# An antibody Fv against the N-terminal face of HypC

The methionine that begins HypC, a bacterial hydrogenase maturation factor, offers an antibody both a flexible hydrophobic side chain and the polar backbone of a chain end. In the starting Fv's model it sits between the heavy and light chains, while the complementarity-determining regions (CDRs) spread over neighbouring loops, strands and a helix.

Target sequence: MCLAIPGRVLSTVGDDPLTRVARVDFGGIVKEINLAFTPEAEIGDYVLVHVGFAITVIDEAEAARVFEHLERIGEIEAELESGPAS

Starting Fv: VH: EVQLVQSGAEVKKPGASVKVSCKASGYTSTYYLGHWVRQAPGQGLEWIGGILNNGTFKIYRRKFQGRVTMTADTSTSTVYMELSSLRSEDTAVYYCARDDIYLIEYWGQGTLVTVSS VL: DVQVTQSPSSLSASVGDRVTITCRSSQSVSDGFGNDYLSWYLHKPGKAPQLLIYEASNRASGVPDRFSGSGSGTDFTLTISSLQPEDFATYYCMQNDPEESTFGQGTKVEIK

In silico complex, binder last:
């Protein structure tokens, strides 16, 4: 199965709900995500993304905790890559 | 530690329905995408469908459309799969899985469903 | 419907061998933005499947670095750089699609 990954909507492009896309931030990596399943999604919302589609707008408090956690994992990985023991 | 515990083995006759449960213990994530996968004897893995636990997203493989229903009970951290109009080729081990928003995938132990006359 | 075909269907190998399994999808699994939604799984009899690789090349948590995935579009490869005794299993690729997901038919890796 594909993981459901949380991200934050930075911007949207298009006026047609069926073709509207968002630029979504996944802890520093920005991807284009289809909003066809979540026409209510707006800039600043957090969404769960599955297979390139936002499948739900998620609770902001939970999203903030998970988003912060994912950023910390990225920082930990970068430290391990730059360390002498790498 | 998180465990997914599935309901016990079932023996059914053709035309009946079966409902398999998948309950998490030690699980605290608010959002997860639940999946069901089966393996018939001598066959490979087959994906059946998925459900987001908050009920806003469901997707079923086309061959199961009309025969499968997935539901989630967030208060008990339980996901259900019901398969109706059972046939002998539905005999399989049924697995549940969950992808949580912390990027961990959990699997249940499997449930044997036997469909025989 | 998407068809997913693995090659070979089975293979025999020795501990320490480099093993390569290929997967072909009848439709592109790419989202057009550089993401390829293809996963690799390991499955042993009597046990649940185990995720090895997601999004073509990312190792899942706790998966040893001898497992690697590569490819894009329709053609993908799982490589085991040095086969270990615990690696004898059936391997499946799985394409993921907004409408449904499809497993390949499996590749059985047996000890020689």
């Amino acid at each position: 199965m594909c993981l459901a990954i949380p991200g934050r909507v930075l911007s949207t492009v298009g006026d047609d709900p069926l073709t509207r896309v968002a630029r979504v931030d996944f802890g520093g990596i920005v991807k284009e995500i289809n909003l066809a399943f979540t026409p209510e999604a707006e800039i600043g919302d957090y969404v769960l993304v599955h297979v390139g589609f936002a499948i739900t707008v998620i609770d902001e408090a939970e999203a903030a905790r998970v988003f912060e956690h994912l950023e910390r994992i990225g920082e930990i990985e970068a430290e391990l890559e730059s360390g002498p023991a790498s | 530690e998180v465990q997914l515990v599935q309901s016990g083995a079932e023996v059914k006759k053709p035309g009946a329905s079966v409902k398999v449960s998948c309950k998490a213990s030690g699980y605290t994530s608010t959002y997860y995408l639940g999946h069901w996968v089966r393996q018939a004897p001598g066959q490979g893995l087959e994906w059946i469908g998925g459900i987001l636990n908050n009920g806003t997203f469901k997707i079923y493989r086309r061959k199961f459309q009309g025969r499968v229903t997935m539901t989630a009970d967030t208060s008990t951290s339980t996901v259900y799969m019901e398969l109706s109009s059972l046939r002998s080729e539905d005999t399989a081990v049924y697995y549940c899985a969950r992808d949580d928003i912390y990027l961990i995938e959990y699997w249940g132990q499997g449930t044997l469903v036997t469909v025989s006359s | 419907d998407v068809q997913v075909t693995q090659s070979p269907s089975s293979l025999s190998a020795s501990v320490g061998d480099r093993v390569t399994i290929t997967c072909r999808s009848s439709q592109s699994v790419s989202d057009g933005f550089g993401n390829d939604y293809l996963s690799w799984y390991l499955h042993k009899p009597g046990k649940a499947p185990q995720l090895l690789i997601y999004e073509a090349s990312n190792r899942a948590s706790g998966v040893p670095d001898r497992f690697s995935g590569s490819g894009s579009g329709t053609d993908f490869t799982l490589t085991i750089s040095s086969l270990q005794p615990e690696d004898f299993a059936t391997y499946y690729c799985m394409q993921n699609d907004p409408e449904e997901s499809t497993f390949g038919q499996g590749t059985k890796v047996e000890i020689k």

Every structure and outcome here comes from computational prediction, and none has been measured. Binder residues are labelled heavy or light, with sequential numbering along each chain in place of an antibody scheme. Each candidate mutates the incumbent, the best design so far, and is compared with it.

## The light-chain edge and the patch under CDR-H1

In the variant with light F33L and light Y54L, the predicted interaction with HypC is roughly preserved. Light Leu33, in CDR-L1, rests against target Glu32 as phenylalanine does, suggesting that this contact needs no ring. Framework residue light Leu54 reaches target Leu3, where the tyrosine has no consistent partner. The added contact brings no clear gain, and the starting design remains the incumbent.

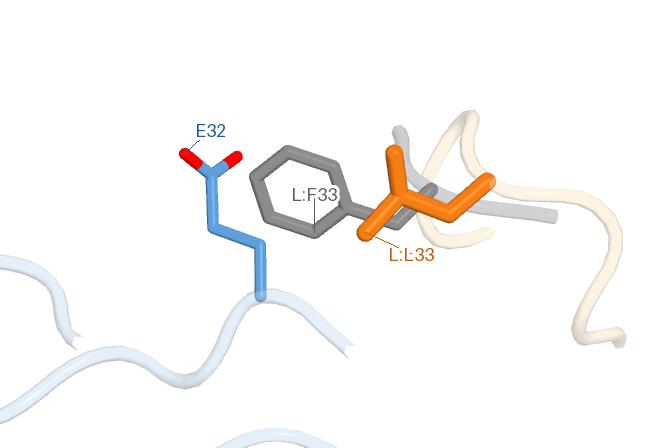
Light F33L beside target Glu32, with the old side chain gray, the new one orange and the target blue. Throughout, dashed lines are the polar contacts of just the one model drawn; the description keeps to bonds found in a majority of the models.

With heavy Y31R and heavy Y102N in place, the Fv is predicted to bind far worse. In the incumbent, heavy Tyr31 covers target Leu48, Ile58 and Glu62, while heavy Tyr102 of CDR-H3 meets Val66 and His69 on the target helix. The candidate has no reliable pose, but replacing both rings with polar groups plausibly leaves hydrophobic surface poorly covered.

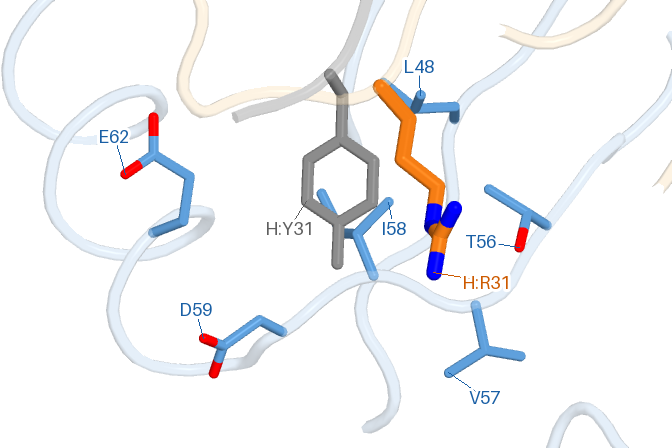
Heavy Y31R, overlaid on the incumbent's pose, near target Leu48, Ile58 and Glu62.

Heavy Y31L with light Y37L, set against the incumbent, gives weaker predicted binding. Light Tyr37 in CDR-L1 ordinarily touches target Cys2, Val51 and Gly52 and hydrogen-bonds to the Gly52 backbone. Leucine keeps both positions hydrophobic but supplies neither a flat ring nor a hydroxyl. The complex is too uncertain to show which loss matters.

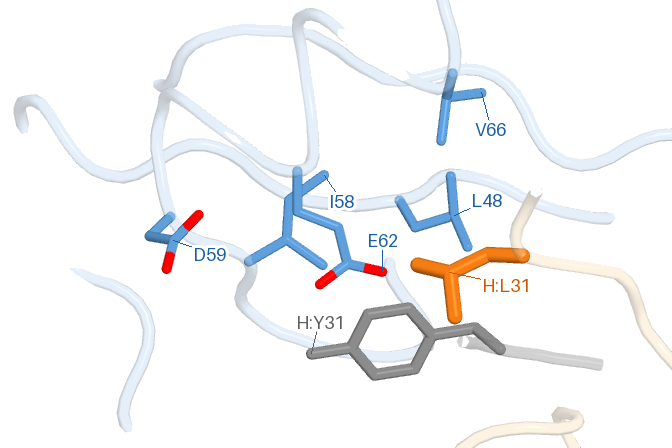
Heavy Y31L among target Leu48, Ile58, Glu62 and Val66.

Heavy Y31M with heavy E105Y is likely detrimental to binding, according to the model. Heavy Met31 keeps target Leu48 and Ile58 but trades Glu62 for Thr56. In CDR-H3, heavy Tyr105 lies against target Met1, which the glutamate only grazes. Meanwhile heavy Thr56 loses its hydrogen bond to target Thr56. That loss, or exchanging a rigid ring for flexible methionine, may outweigh the new packing.

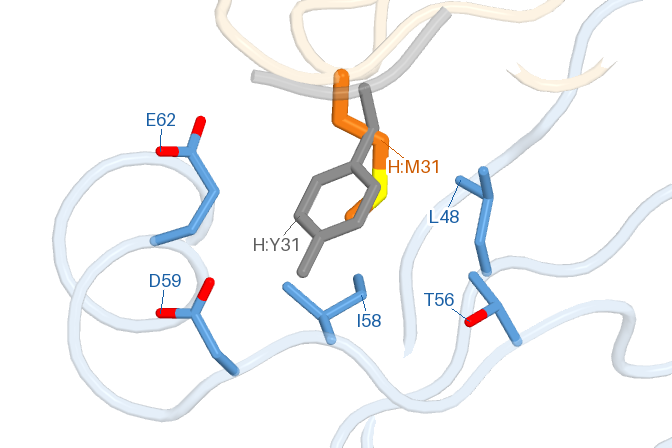
Heavy Y31M near target Leu48, Thr56, Ile58 and Glu62.

## The hydrophobic surface under CDR-H3, CDR-L3 and CDR-H2

The mutant carrying heavy I101Y and light P98L looks like a wash in the prediction. Heavy Ile101 of CDR-H3 contacts target Pro6, Leu48 and Val66, whereas tyrosine meets Leu3, Ile5, Val66 and Leu70. In CDR-L3, light Leu98 adds target Phe37 to proline's partners, Val51 and Phe53. Losses elsewhere, including the hydrogen bond from light Tyr41 to the target Met1 backbone, may cancel these gains.

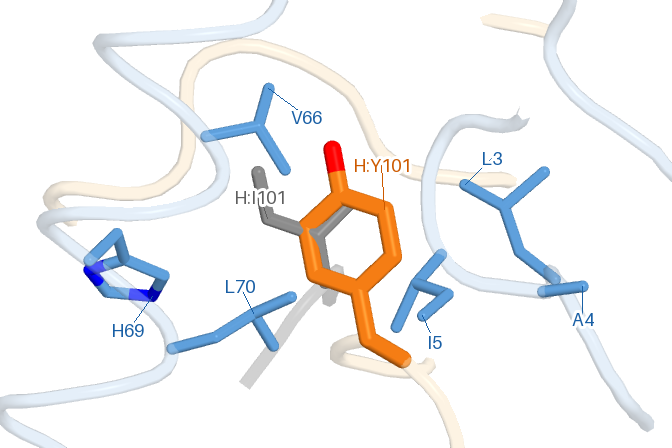
Heavy I101Y near target Leu3, Ile5, Val66 and Leu70, with the old binder overlaid on the new pose.

In the variant with heavy Y31W and heavy L52K, the modelled interaction is weakened. Tryptophan retains the tyrosine's partners. Heavy Leu52 in CDR-H2 nestles against target Leu48, Ile55 and Thr56; lysine hydrogen-bonds to Thr56 and the Ile55 backbone but keeps only the Thr56 packing. Heavy Thr56 also loses its hydrogen bond. A charge probably suits these largely nonpolar strands poorly, although the bulkier ring could share the blame.

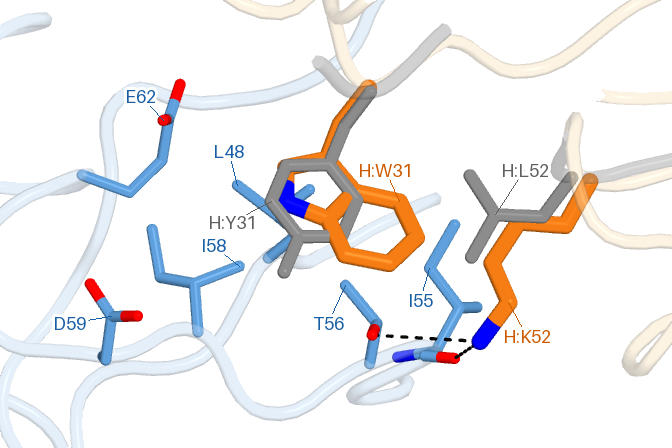
Heavy Y31W and heavy L52K beside target Leu48, Ile55, Thr56, Ile58 and Glu62.

With light F33N and light P98I in place, the Fv is predicted to bind better. Light Asn33 keeps the contact with target Glu32, adds Lys31 and hydrogen-bonds to the Glu32 backbone, which a phenylalanine side chain cannot do. Light Ile98 extends proline's coverage of target Val51 and Phe53 to Phe37. Each seems matched to its surroundings, an amide against backbone and a hydrocarbon against rings, but their contributions cannot be separated. Both carry forward in the new incumbent.

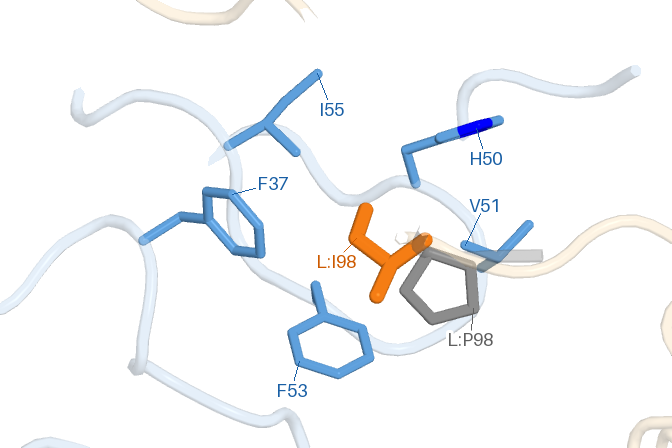
Light P98I beside target Phe37, Val51 and Phe53.

Heavy I101W with light Y37H, versus this incumbent, comes out far weaker in the model. Heavy Ile101 now touches target Leu3, Leu48 and Val66; tryptophan leaves Val66 and reaches Ala4, Val49 and Ile55. Light His37 keeps target Val51 but drops the Gly52 backbone bond. The Fv also shifts, losing CDR-H2 hydrogen bonds to target Ile55 and Thr56, perhaps because the large indole cannot fit without moving it.

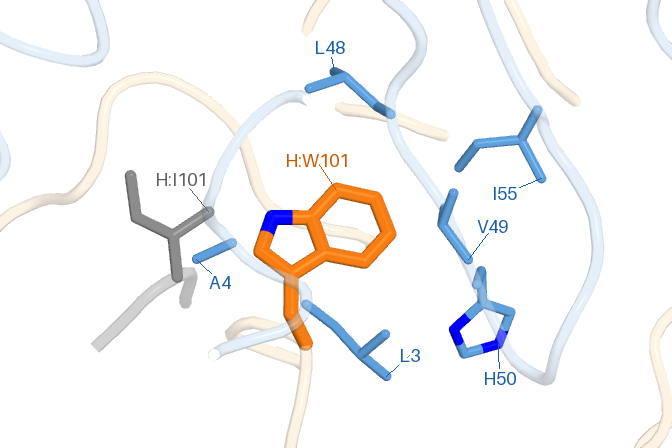
Heavy I101W among target Leu3, Ala4, Leu48, Val49 and Ile55, with the old binder overlaid on the new pose.

Heavy F57V with light I98Y is expected to be highly detrimental to binding. Heavy Phe57 of CDR-H2 covers target Phe37 and Ile55, and light Ile98 shares Phe37. Shrinking one while enlarging the other could leave a gap beside a crowded spot, though no dependable pose is available to confirm it.

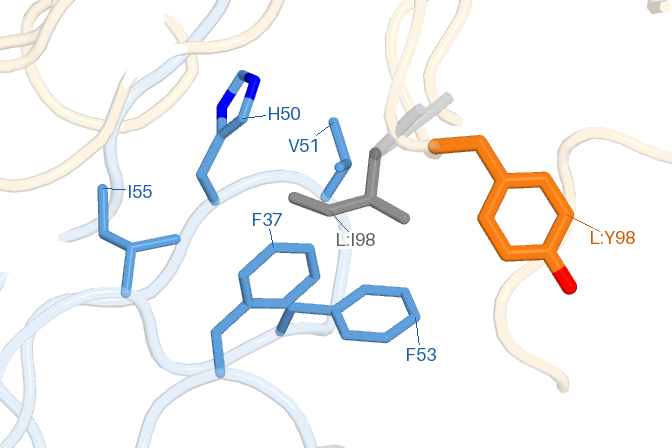
Light I98Y, overlaid on the incumbent's pose, near target Phe37, Val51 and Phe53.

## Around target Met1, Glu32 and the helix

The mutant with light Y37I and light M94I looks about level in predicted binding, so the incumbent stays. Light Ile37 holds target Val51 without the tyrosine's bond to Gly52, and light Ile94 in CDR-L3 takes over methionine's contact with target Met1. Preserved hydrophobic packing may suffice here, and the Gly52 bond appears dispensable in this combination.

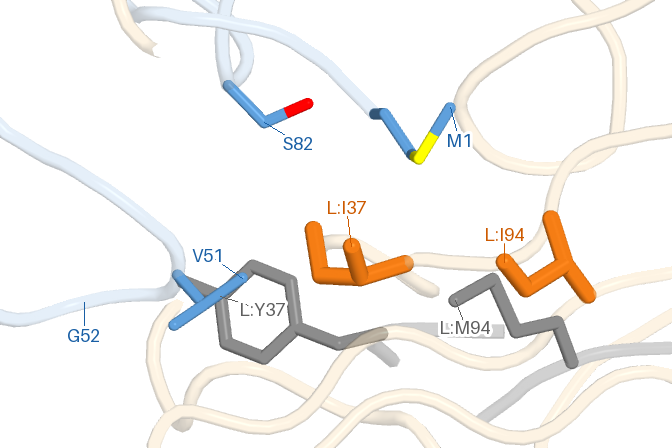
Light Y37I and light M94I with target Met1, Val51 and Gly52.

In the variant with heavy Y31F and light G32S, the predicted interaction is strengthened. Heavy Phe31 gives up the hydrogen bond that the incumbent's tyrosine makes to target Glu62, yet still covers Leu48, Ile58 and Glu62 and adds Val66. Light Ser32 in CDR-L1 hydrogen-bonds to target Glu32, where glycine has no lasting contact. Heavy Tyr102 gains a bond to target His69, while some hydrogen bonds elsewhere disappear. The broader ring packing, the serine hydroxyl or both could account for the gain, and this candidate becomes the incumbent.

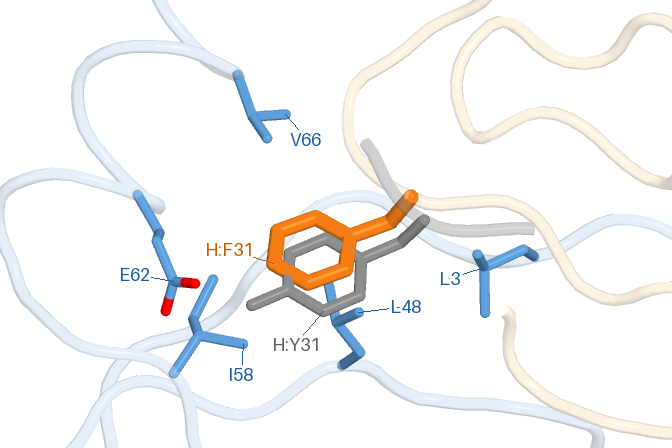
Heavy Y31F among target Leu48, Ile58, Glu62 and Val66.

With heavy T56S and light N96E in place, the Fv is expected to bind about the same. Heavy Ser56 retains a hydroxyl and the bond to target Thr56. In CDR-L3, light Glu96 keeps asparagine's contact with target Met1, bonds to its backbone and touches Val51. The cost of partly burying a carboxylate may offset these additions, and neither mutation is kept.

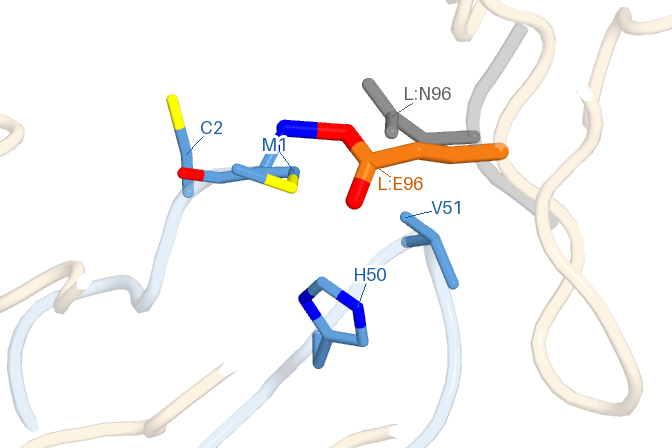
Light N96E near target Met1, Cys2, His50 and Val51.

## In and around CDR-H1 and CDR-H3

Heavy S29F with heavy I101F, compared with the incumbent, is computed to bind far more weakly. Heavy Ser29 in CDR-H1 has no regular target partner, while heavy Ile101 bridges target Leu3 and Val66. The candidate cannot be placed reliably. Since tyrosine is tolerated at heavy 101 in an earlier pairing, ring size alone is an unconvincing explanation.

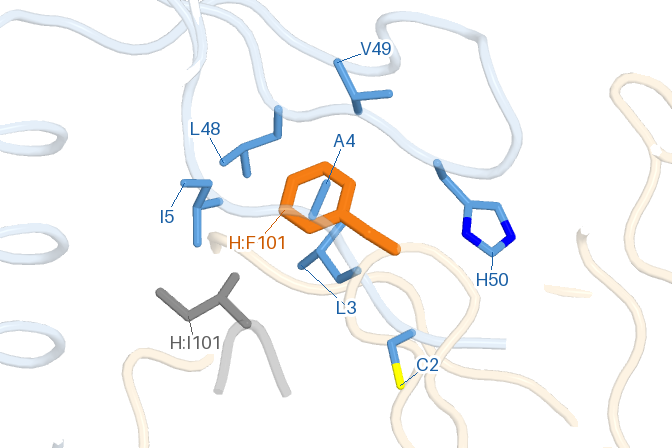
Heavy I101F, overlaid on the incumbent's pose, near target Leu3, Ala4, Ile5 and Leu48.

Heavy S29F with light S101T is predicted to be very harmful to binding. Neither serine, including the light one in CDR-L3, steadily touches HypC, and no trustworthy pose emerges, so contacts do not explain the result. Heavy S29F is common to this candidate and the previous one and may distort CDR-H1, but it is never tested alone.

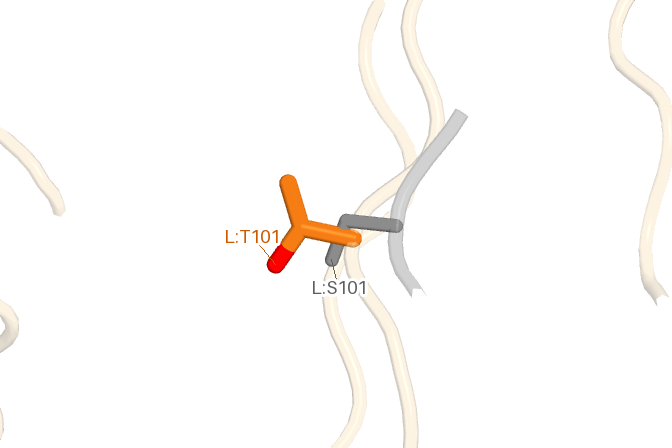
Light S101T, overlaid on the incumbent's pose, with no target residue close enough to draw.

The mutant with heavy F31P and light E55G looks like a large step backward in the prediction, and its placement is uncertain. Proline removes the ring covering target Leu48, Ile58, Glu62 and Val66 and constrains the loop backbone. Light Glu55 in CDR-L2 forms a salt bridge with target Lys31 in the starting design but has no stable contact in the incumbent. Proline is therefore the likelier cause, although glycine could loosen its own loop.

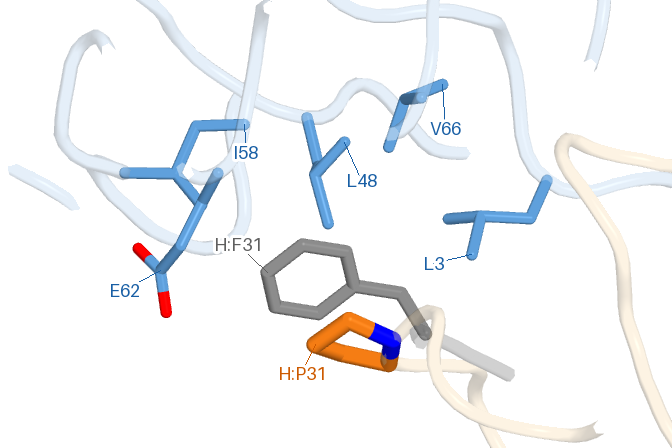
Heavy F31P, overlaid on the incumbent's pose, near target Leu48, Ile58, Glu62 and Val66.

In the variant with heavy L33R and heavy I101M, the computed interaction is greatly weakened, and the model settles on no convincing arrangement. Heavy Leu33 of CDR-H1 normally lies against target His50, where a long, charged arginine may be hard to accommodate. Methionine stays hydrophobic but may fill the space by target Leu3 and Val66 differently from isoleucine. Either mutation could be responsible.

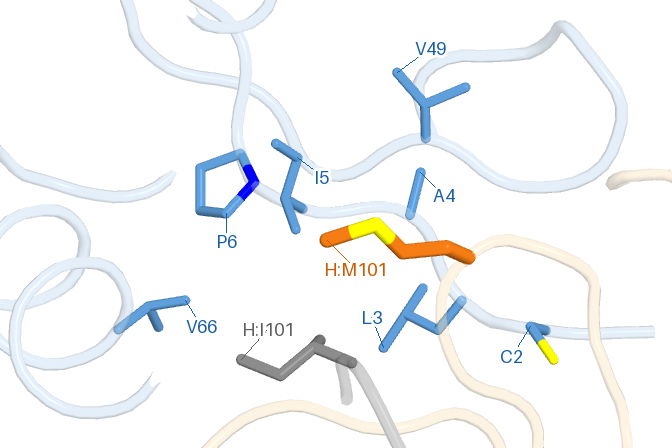
Heavy I101M, overlaid on the incumbent's pose, near target Leu3, Ile5, Pro6 and Val66.

## The polar contacts at target Thr56 and Glu32

With heavy T56K and light S32Q in place, predicted binding is much the same. Heavy Lys56 loses threonine's hydrogen bond and only brushes target Ile55 and Thr56, but heavy Asn54 gains a bond to target Thr56. Light Gln32 replaces serine's bond to target Glu32 with packing and a backbone bond, while heavy Tyr102 loses its bond to target His69. These polar contacts seem able to substitute for one another, and the incumbent stands.

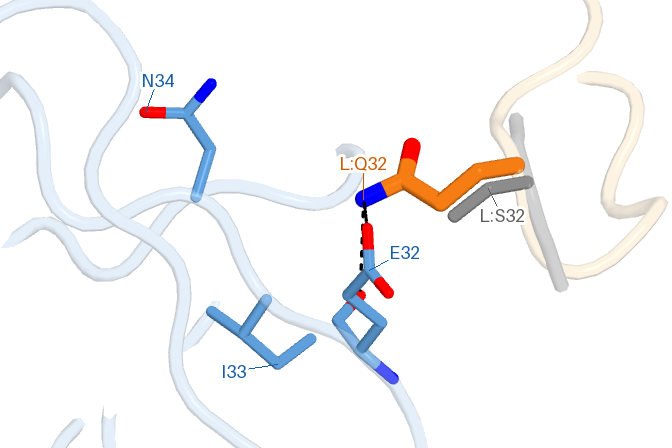
Light S32Q beside target Glu32, Ile33 and Asn34.

## The whole interface

The best design combines heavy Y31F with light G32S, F33N and P98I. It is predicted to bind far better than the starting Fv, with moderate confidence in the modelled interface.

Final Fv: VH: EVQLVQSGAEVKKPGASVKVSCKASGYTSTFYLGHWVRQAPGQGLEWIGGILNNGTFKIYRRKFQGRVTMTADTSTSTVYMELSSLRSEDTAVYYCARDDIYLIEYWGQGTLVTVSS VL: DVQVTQSPSSLSASVGDRVTITCRSSQSVSDSNGNDYLSWYLHKPGKAPQLLIYEASNRASGVPDRFSGSGSGTDFTLTISSLQPEDFATYYCMQNDIEESTFGQGTKVEIK

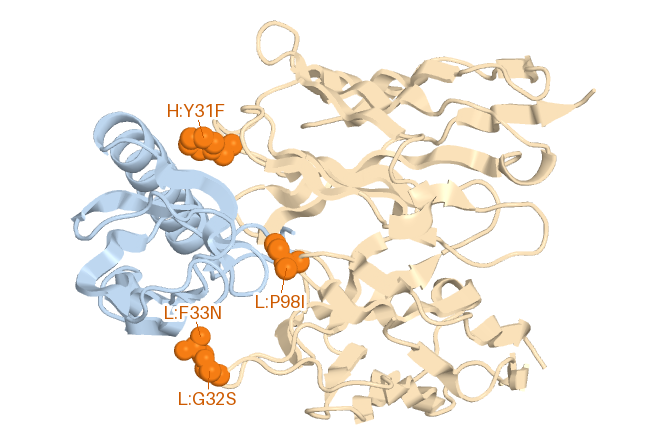
The final complex, with HypC pale blue, the Fv pale orange and side chains that differ from the start as orange spheres.

The predictions favor a closely fitted hydrophobic centre. Heavy 31 does best with a phenyl ring over target Leu48, Ile58 and Val66, and light 98 with a branched aliphatic group against target Phe37, Val51 and Phe53. Heavy Leu33, Leu52 and Phe57 cover the target strands, heavy Ile101 spans target Leu3 and Val66, and heavy Tyr102 lies along target His69, Leu70 and Ile73. Target Met1 is held by heavy Asp99, heavy Glu105 and light Asn96.

At the edge, the predictions favor small, neutral hydrogen-bonding side chains at light 32 and 33, facing target Glu32, and they allow some variety at heavy 56. They disfavor candidates with positive charge at heavy 31, 33 or 52, loss of the ring at heavy 31, 57 or 102, phenylalanine at heavy 29, tryptophan at heavy 101 or tyrosine at light 98. Because every mutation arrives with a partner, each of these single-position preferences remains an inference.